# Designing a minibinder for the Brevibacterium UPF0102 protein HMPREF0183_1743

How does a small protein grip a surface that is both charged and greasy? This site on the Brevibacterium UPF0102 protein HMPREF0183_1743 combines arginines and a glutamate, which are costly to pull away from water, with aliphatic and aromatic side chains, which favor burial.

The target sequence: MKRNQTLGALGEQFATDHLKGLGWHILDRNWRCRRGEIDIIARDGTSVVFVEVKTRNTVRAGHPLEHVSYFKMRTLRGLAIAWLSAQPEWVPEFRVDVIGIVWNSGQPVLTHVRNAQ

The starting binder, 68 residues that meet the target through two helices: LEKEKKNLARLKKFFAGSKAFYAALKEEMKRNGDTSEASKEKLARIKQNIDEMEELIKEEEEYIRRNQ

The two are predicted to dock like this:
């Protein structure tokens, strides 16, 4: 018997469970369009939050949040607008968050950066 | 391509709604004498979103034009 999950999939699920534990409502996951994809889309009260999840299995490659570039953040904001424009409700405010996870052999270590630029 | 045209139409509606919201918020702030930094920051964020939407609309129009 074989069970395989990518590290990214494990990290994304861990992040999803973390957000649910905060009382957030998950609206969508792994949303895709021609311009790219968004890992998690959630609601925190009245705000829609677009979440990028970065997972690594060691700190030797650096902390996962060290590689979130300006270009990636700009891309995420454009994707957020695309998703919002397709919704039946008009939403005036949104933000982009980043979750970094270091997951080697024990408990994952999660860092949540709210309103990342 | 048909999906992209539909997406563009939605983006334009969202853009128009955002501009209307921005104008209404500005007028409300003026009427109430609201000069707080929090309200000014909110207005600036909405303006930035509008500018980004305009750029996205132009890019999407070009994509559709090139792929017709």
């Amino acid at each position: 018997m074989k069970r395989n999950q990518t590290l990214g999939a494990l990290g994304e699920q861990f992040a999803t469970d973390h957000l649910k534990g905060l009382g957030w409502h998950i609206l969508d996951r792994n949303w895709r369009c021609r311009r790219g994809e968004i890992d998690i889309i959630a609601r925190d009260g009245t705000s829609v939050v677009f979440v990028e999840v970065k997972t690594r299995n060691t700190v030797r490659a650096g902390h996962p949040l060290e590689h979130v570039s300006y270009f990636k953040m700009r891309t995420l904001r454009g994707l957020a607008i695309a998703w919002l424009s397709a919704q039946p409700e008009w939403v005036p405010e949104f933000r982009v968050d980043v979750i970094g996870i270091v997951w080697n052999s024990g408990q994952p270590v999660l860092t949540h950066v709210r309103n990342a630029q | 391509l048909e999906k992209e045209k539909k997406n563009l139409a939605r983006l334009k509606k969202f853009f128009a709604g955002s501009k209307a919201f921005y104008a209404a918020l500005k007028e409300e702030m003026k009427r109430n004498g609201d000069t707080s930094e929090a309200s000014k920051e909110k207005l600036a964020r909405i303006k930035q979103n509008i500018d980004e939407m305009e750029e996205l609309i132009k890019e999407e129009e070009e994509y559709i034009r090139r792929n017709q």

All structures and binding effects described here come from computational prediction, not laboratory measurement. Each round makes its replacements in the best design so far and is judged against it.

1. On binder helix 2, L56 rests against target R35, G78 and I81, while E60 forms salt bridges with target R34 and R35. If we can afford only variants that improve binding, does L56N with E60R qualify? Result: It doesn't; predicted binding goes down, and we keep the starting design. N56 retains only I81, R60 brings positive charge near R35, and binder E59 and Y63 lose hold of the target's arginine loop. Repulsion and lost nonpolar contact are both plausible causes, which this round cannot separate.

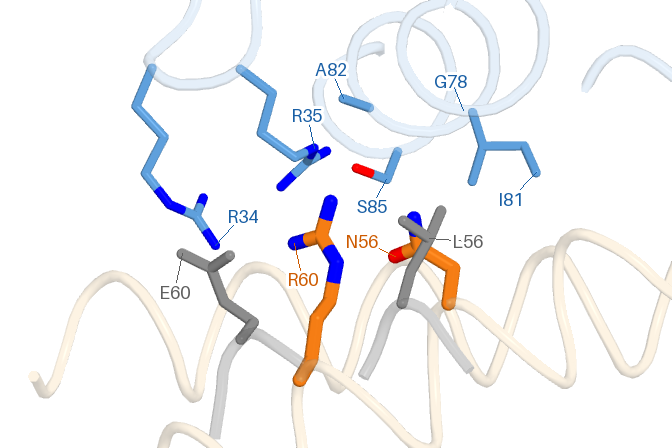
L56N and E60R near target R34, R35, G78 and I81, with old side chains gray, new ones orange and target residues blue. Dashes in these pictures mark polar contacts in a single prediction; only those that persist from model to model count as bonds in the text.

2. Binder Q48, on helix 2, only grazes target R77. Can you tell me whether Q48R improves affinity? Result: Yes, predicted affinity improves, and Q48R is carried forward. R48 lies against target R77 and Q117, and binder F14 gains contact with target I81. Why tolerate neighboring positive charges? The flat guanidinium groups of arginines can stack, which may outweigh their repulsion here.

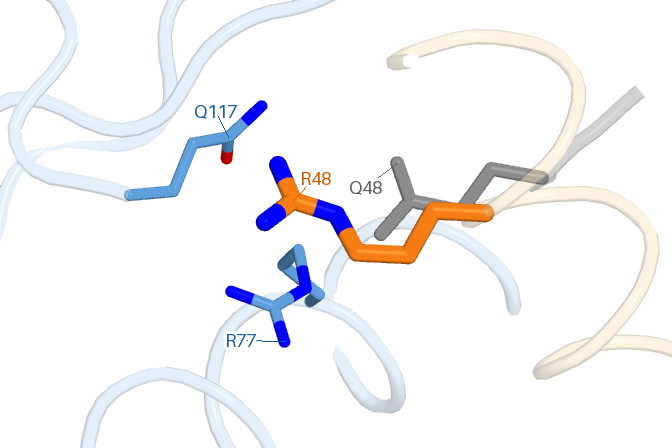
Q48R with target R77 and Q117.

3. Binder Y63, late in helix 2, leans on target R34. Would you expect Y63A to help the binder engage? Result: No, it should hinder engagement, so Y63 stays. Alanine makes no lasting contact with the target, and binder L56 slips away from target R35. The ring probably offers R34 a broad face that a methyl group cannot supply.

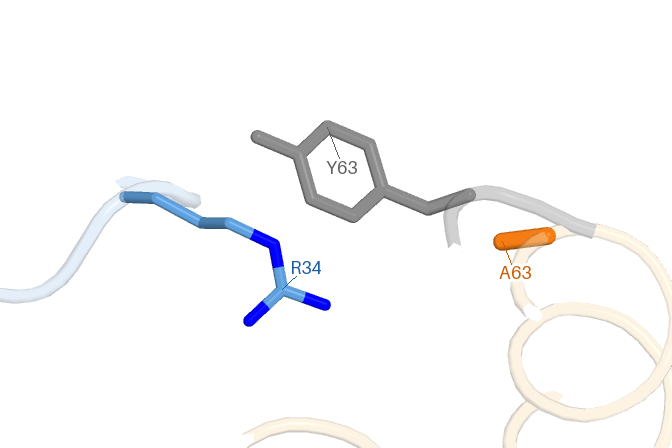
Y63A with target R34.

4. Binder G17, on helix 1, scarcely reaches target W90. Is G17L tolerated without loss of affinity? Result: Yes, and computed affinity even improves, so L17 joins the best design so far. Leucine settles against W90, although binder F14 gives up target I81. Covering the indole ring likely helps, and leucine may also steady the helix, since it favors that shape much more than glycine does.

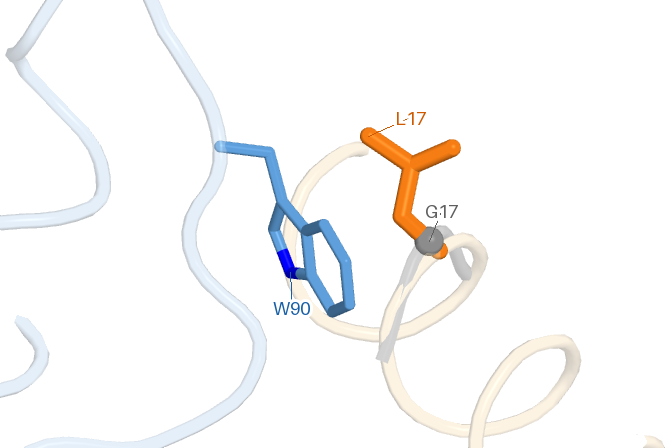
G17L with target W90.

5. Binder L11, on helix 1, brushes target I81 and S85, while binder E60 pairs with target R34 and R35. Does L11M with E60K earn a place on a budget reserved for better binding? Result: It doesn't; predicted binding falls sharply, and neither is kept. M11 merely skims S85, and K60 trades the salt bridges for a like charge beside R35. Binder R10, F14 and R45 also lose contacts. Charge reversal is the likelier culprit, echoing round 1, though it is not tested alone.

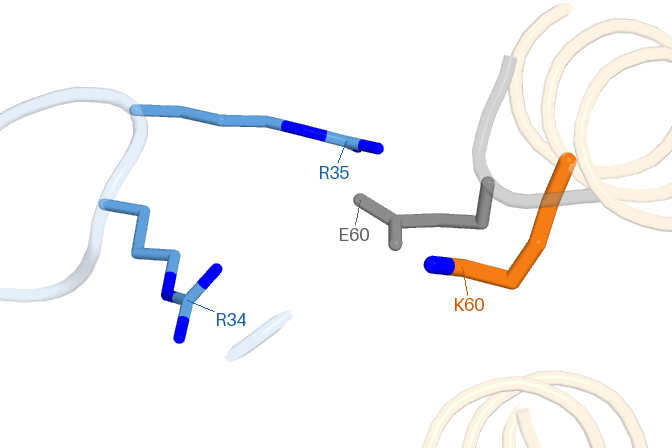
E60K with target R34 and R35.

6. Binder F21, on helix 1, sits against target W90 and P92. Would you say F21Y improves affinity? Result: No, modelled affinity is about steady, and F21 remains. Tyrosine keeps those partners and adds a hydrogen bond to target E93, but binder S18 loses its hydrogen bond to W90. The gain and loss may roughly cancel.

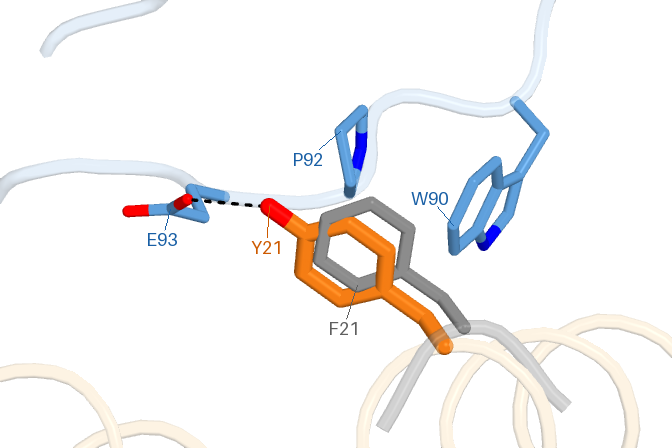
F21Y with target W90, P92 and E93.

7. Binder R48 lies along target R77, like charge beside like charge. Should R48A help engagement? Result: No, it is predicted to hinder engagement severely, so R48 stays. Alanine hardly reaches R77, and binder E52 loses its salt bridge to that residue, although binder N49 gains a hydrogen bond to it. Perhaps R48 both supplies contact surface and holds R77 in position for E52.

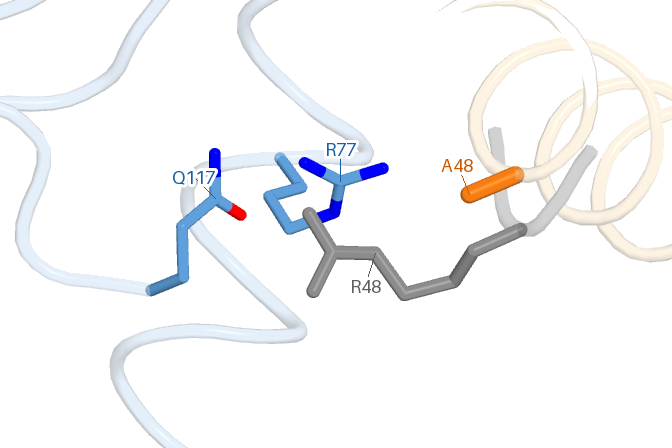
R48A with target R77 and Q117.

8. Return to binder E60 and its salt bridges with target R34 and R35. Can the binder take E60Y without losing affinity? Result: No, much of the predicted affinity is lost, and E60 is retained. Tyrosine touches R35 but forms no salt bridge, and binder L56 and Y63 lose their contacts with the loop. Since even an uncharged replacement does such harm alone, the negative charge itself appears to matter.

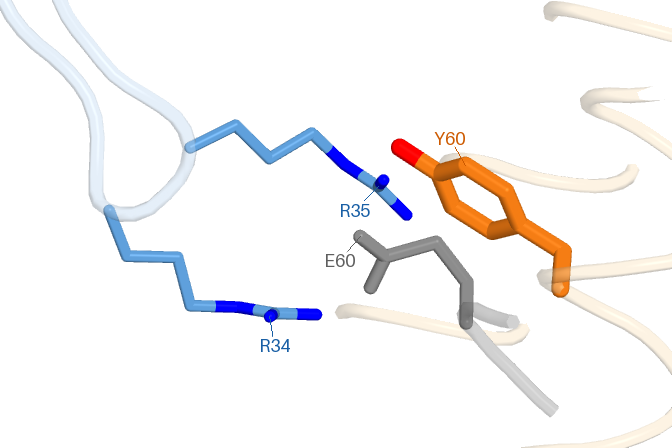
E60Y with target R34 and R35.

9. Binder R10, on helix 1, contacts target S85 and A86, and binder N49, on helix 2, meets target F94. If only improved binding makes the cut, does R10I with N49V qualify? Result: It doesn't; predicted binding drops steeply, and both are set aside. The modelled binder has no reliable placement on the target, so contacts cannot explain the result or assign blame to either replacement.

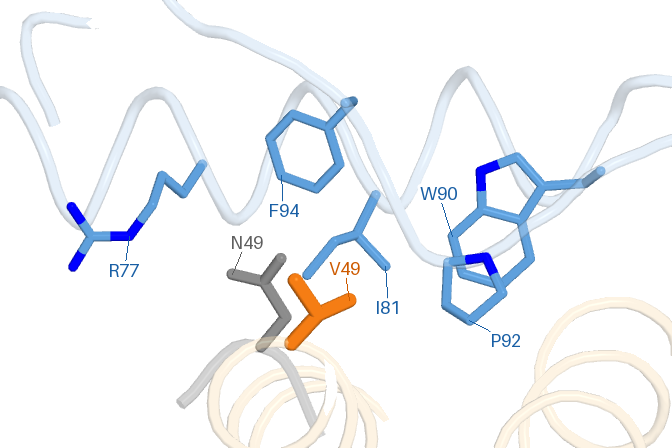
N49V with target R77, I81, W90, P92 and F94.

10. Binder R10 still lies against target S85 and A86, while binder K42, on helix 2, touches target E93. Who can tell me whether R10Q with K42R improves affinity? Result: Computed affinity improves, and both are carried forward. Q10 only brushes its neighbors, while R42 takes over the E93 salt bridge from binder R45. Binder F14, E52 and L56 gain contact with target I81, R74 and G78, respectively. The helices may seat better, but neither replacement can claim the credit alone.

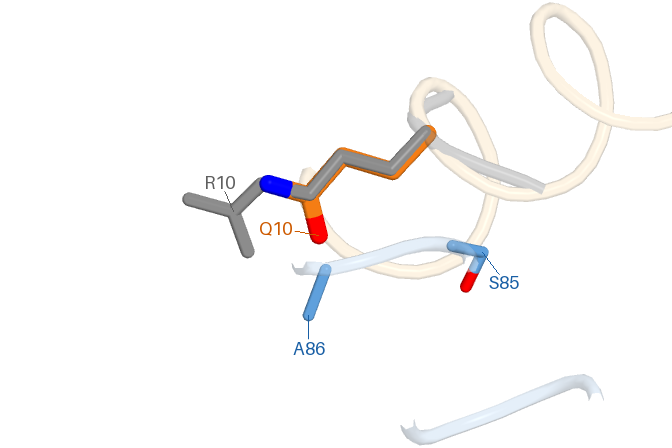
R10Q with target S85 and A86.

11. Binder R42 now rests on target E93 and pairs with its charge. Do you expect R42A to help the binder engage? Result: No, predicted engagement seems unaffected, and R42 stays. Alanine has little contact with E93, but binder R45 resumes its salt bridge there. The two arginines seem able to cover for each other, which cautions against crediting the previous gain to R42's bridge.

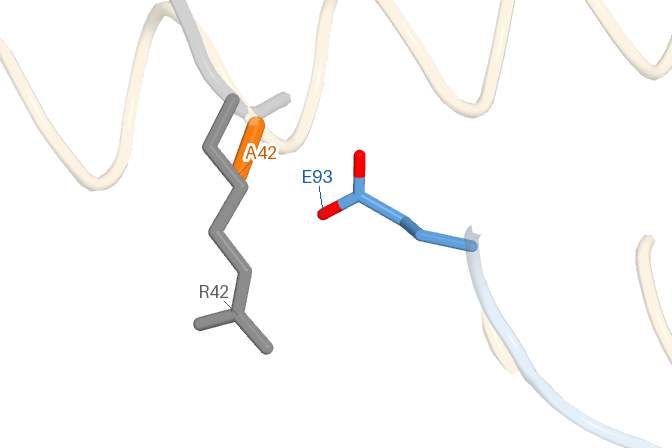
R42A with target E93.

12. Binder Y63 still lies against target R34. Is Y63F tolerated with no cost in affinity? Result: Yes, it is tolerated with predicted affinity about unchanged, and the best design so far keeps Y63. Phenylalanine meets R34 too, suggesting that the ring does the work and the hydroxyl is dispensable.

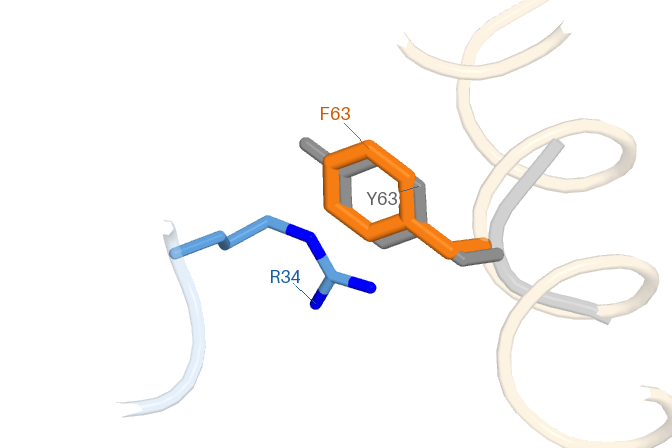
Y63F with target R34.

13. Consider Y63Q at that same contact with target R34. If we pay only for stronger binding, does it qualify? Result: It doesn't; modelled binding goes down, and tyrosine stays. Glutamine finds no stable partner. Other contacts shift both ways, with binder E55 losing its salt bridge to target R74 and binder N49 gaining a hydrogen bond to the backbone of target F94. Taken with alanine and phenylalanine, this points to a preference for an aromatic ring.

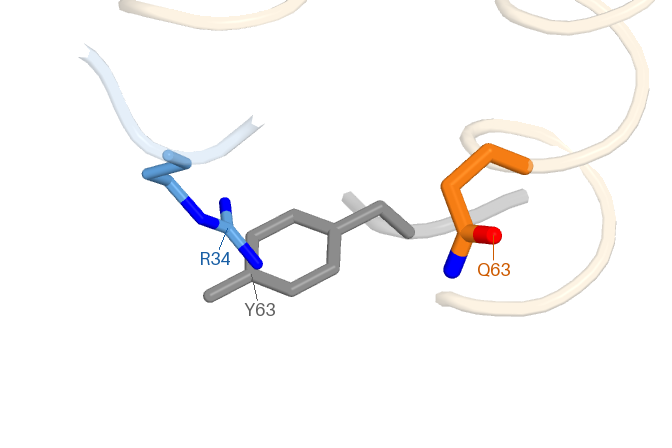
Y63Q with target R34.

14. Binder R48 remains pressed against target R77. Could you tell me whether R48K improves affinity? Result: No, predicted affinity drops, and R48 is retained. Lysine keeps a positive charge near R77 but loses the snug contact. Arginine has now outdone glutamine, alanine and lysine, probably because its long reach and flat tip fit against R77 well enough to repay the repulsion.

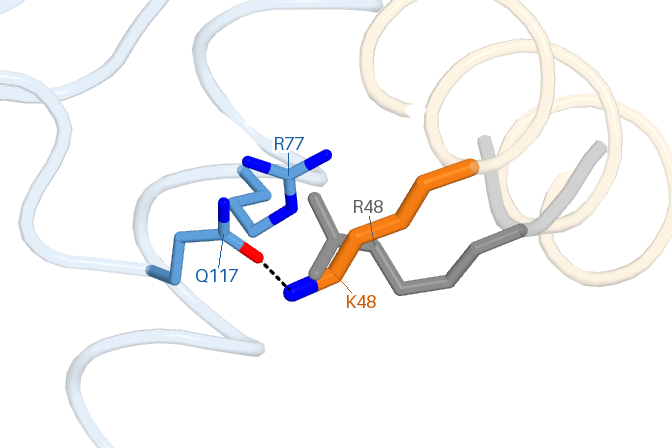
R48K with target R77 and Q117.

15. Binder S18, on helix 1, makes a hydrogen bond to target W90. Would you expect S18M to aid engagement? Result: No, computed engagement is much the same, so serine remains. Methionine nestles against target W90 and P92, and binder F21 reaches target E93. Nonpolar contact apparently makes up for the hydrogen bond without surpassing it.

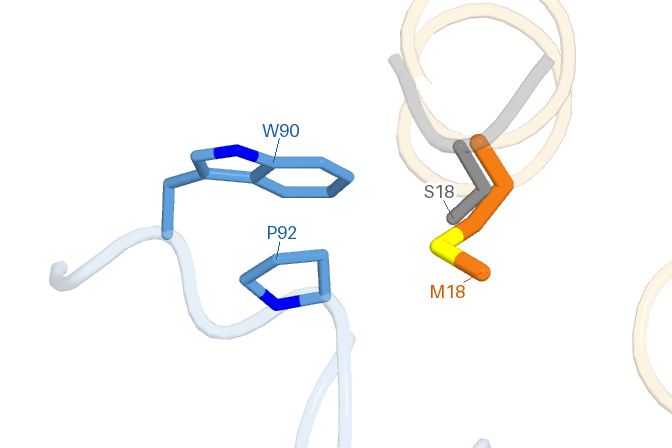
S18M with target W90 and P92.

16. Binder E55, on helix 2, forms a salt bridge with target R74. Is E55R tolerated without loss of affinity? Result: No, affinity is predicted to fall, and E55 stays. R55 lies against R74, but attraction has become repulsion, and binder E52 loses its bridge to target R77. Why does this arginine pairing differ from the one at position 48? Plausibly because here it displaces a salt bridge, whereas Q48 had little to give up.

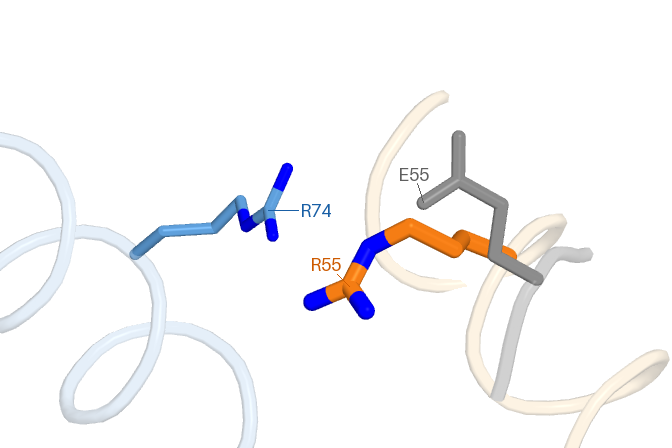
E55R with target R74.

The best design overall carries R10Q, G17L, K42R and Q48R. It is predicted to bind far better than the start, and its interface is modelled with confidence.

Its sequence: LEKEKKNLAQLKKFFALSKAFYAALKEEMKRNGDTSEASKERLARIKRNIDEMEELIKEEEEYIRRNQ

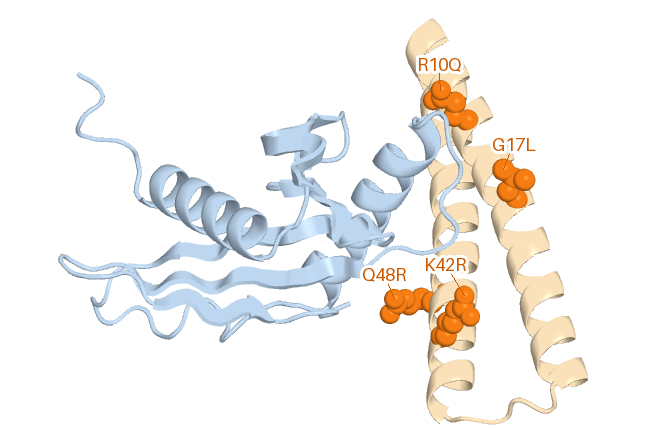
The whole final complex, with the target pale blue, the binder pale orange and side chains that differ from the start as orange spheres.

So what does this target want from a binder? Along binder helix 2, the predictions favor acids facing the target's arginines: E60 against R34 and R35, and E55 against R74. Binder E4, E52 and E59 also form salt bridges, though no round tests them. The exception to charge matching is binder position 48, where arginine is preferred beside target R77. Binder position 63 does best with an aromatic ring, tyrosine or phenylalanine, against target R34.

At the nonpolar patch, the predictions favor leucine over glycine at binder position 17, joining F14 and F21 around target W90, while binder M53 and L56 cover target I81. There is latitude nearby: binder position 18 accepts serine or methionine, 21 accepts phenylalanine or tyrosine, and 42 accepts alanine when binder R45 is available to pair with target E93.

And what should you avoid? The predictions disfavor removing the acid at binder position 60, reversing the charge at 55, losing the ring at 63, and treating lysine or alanine as a substitute for R48. L56N, L11M, R10I and N49V appear only in pairs predicted to weaken binding, so their individual effects remain open.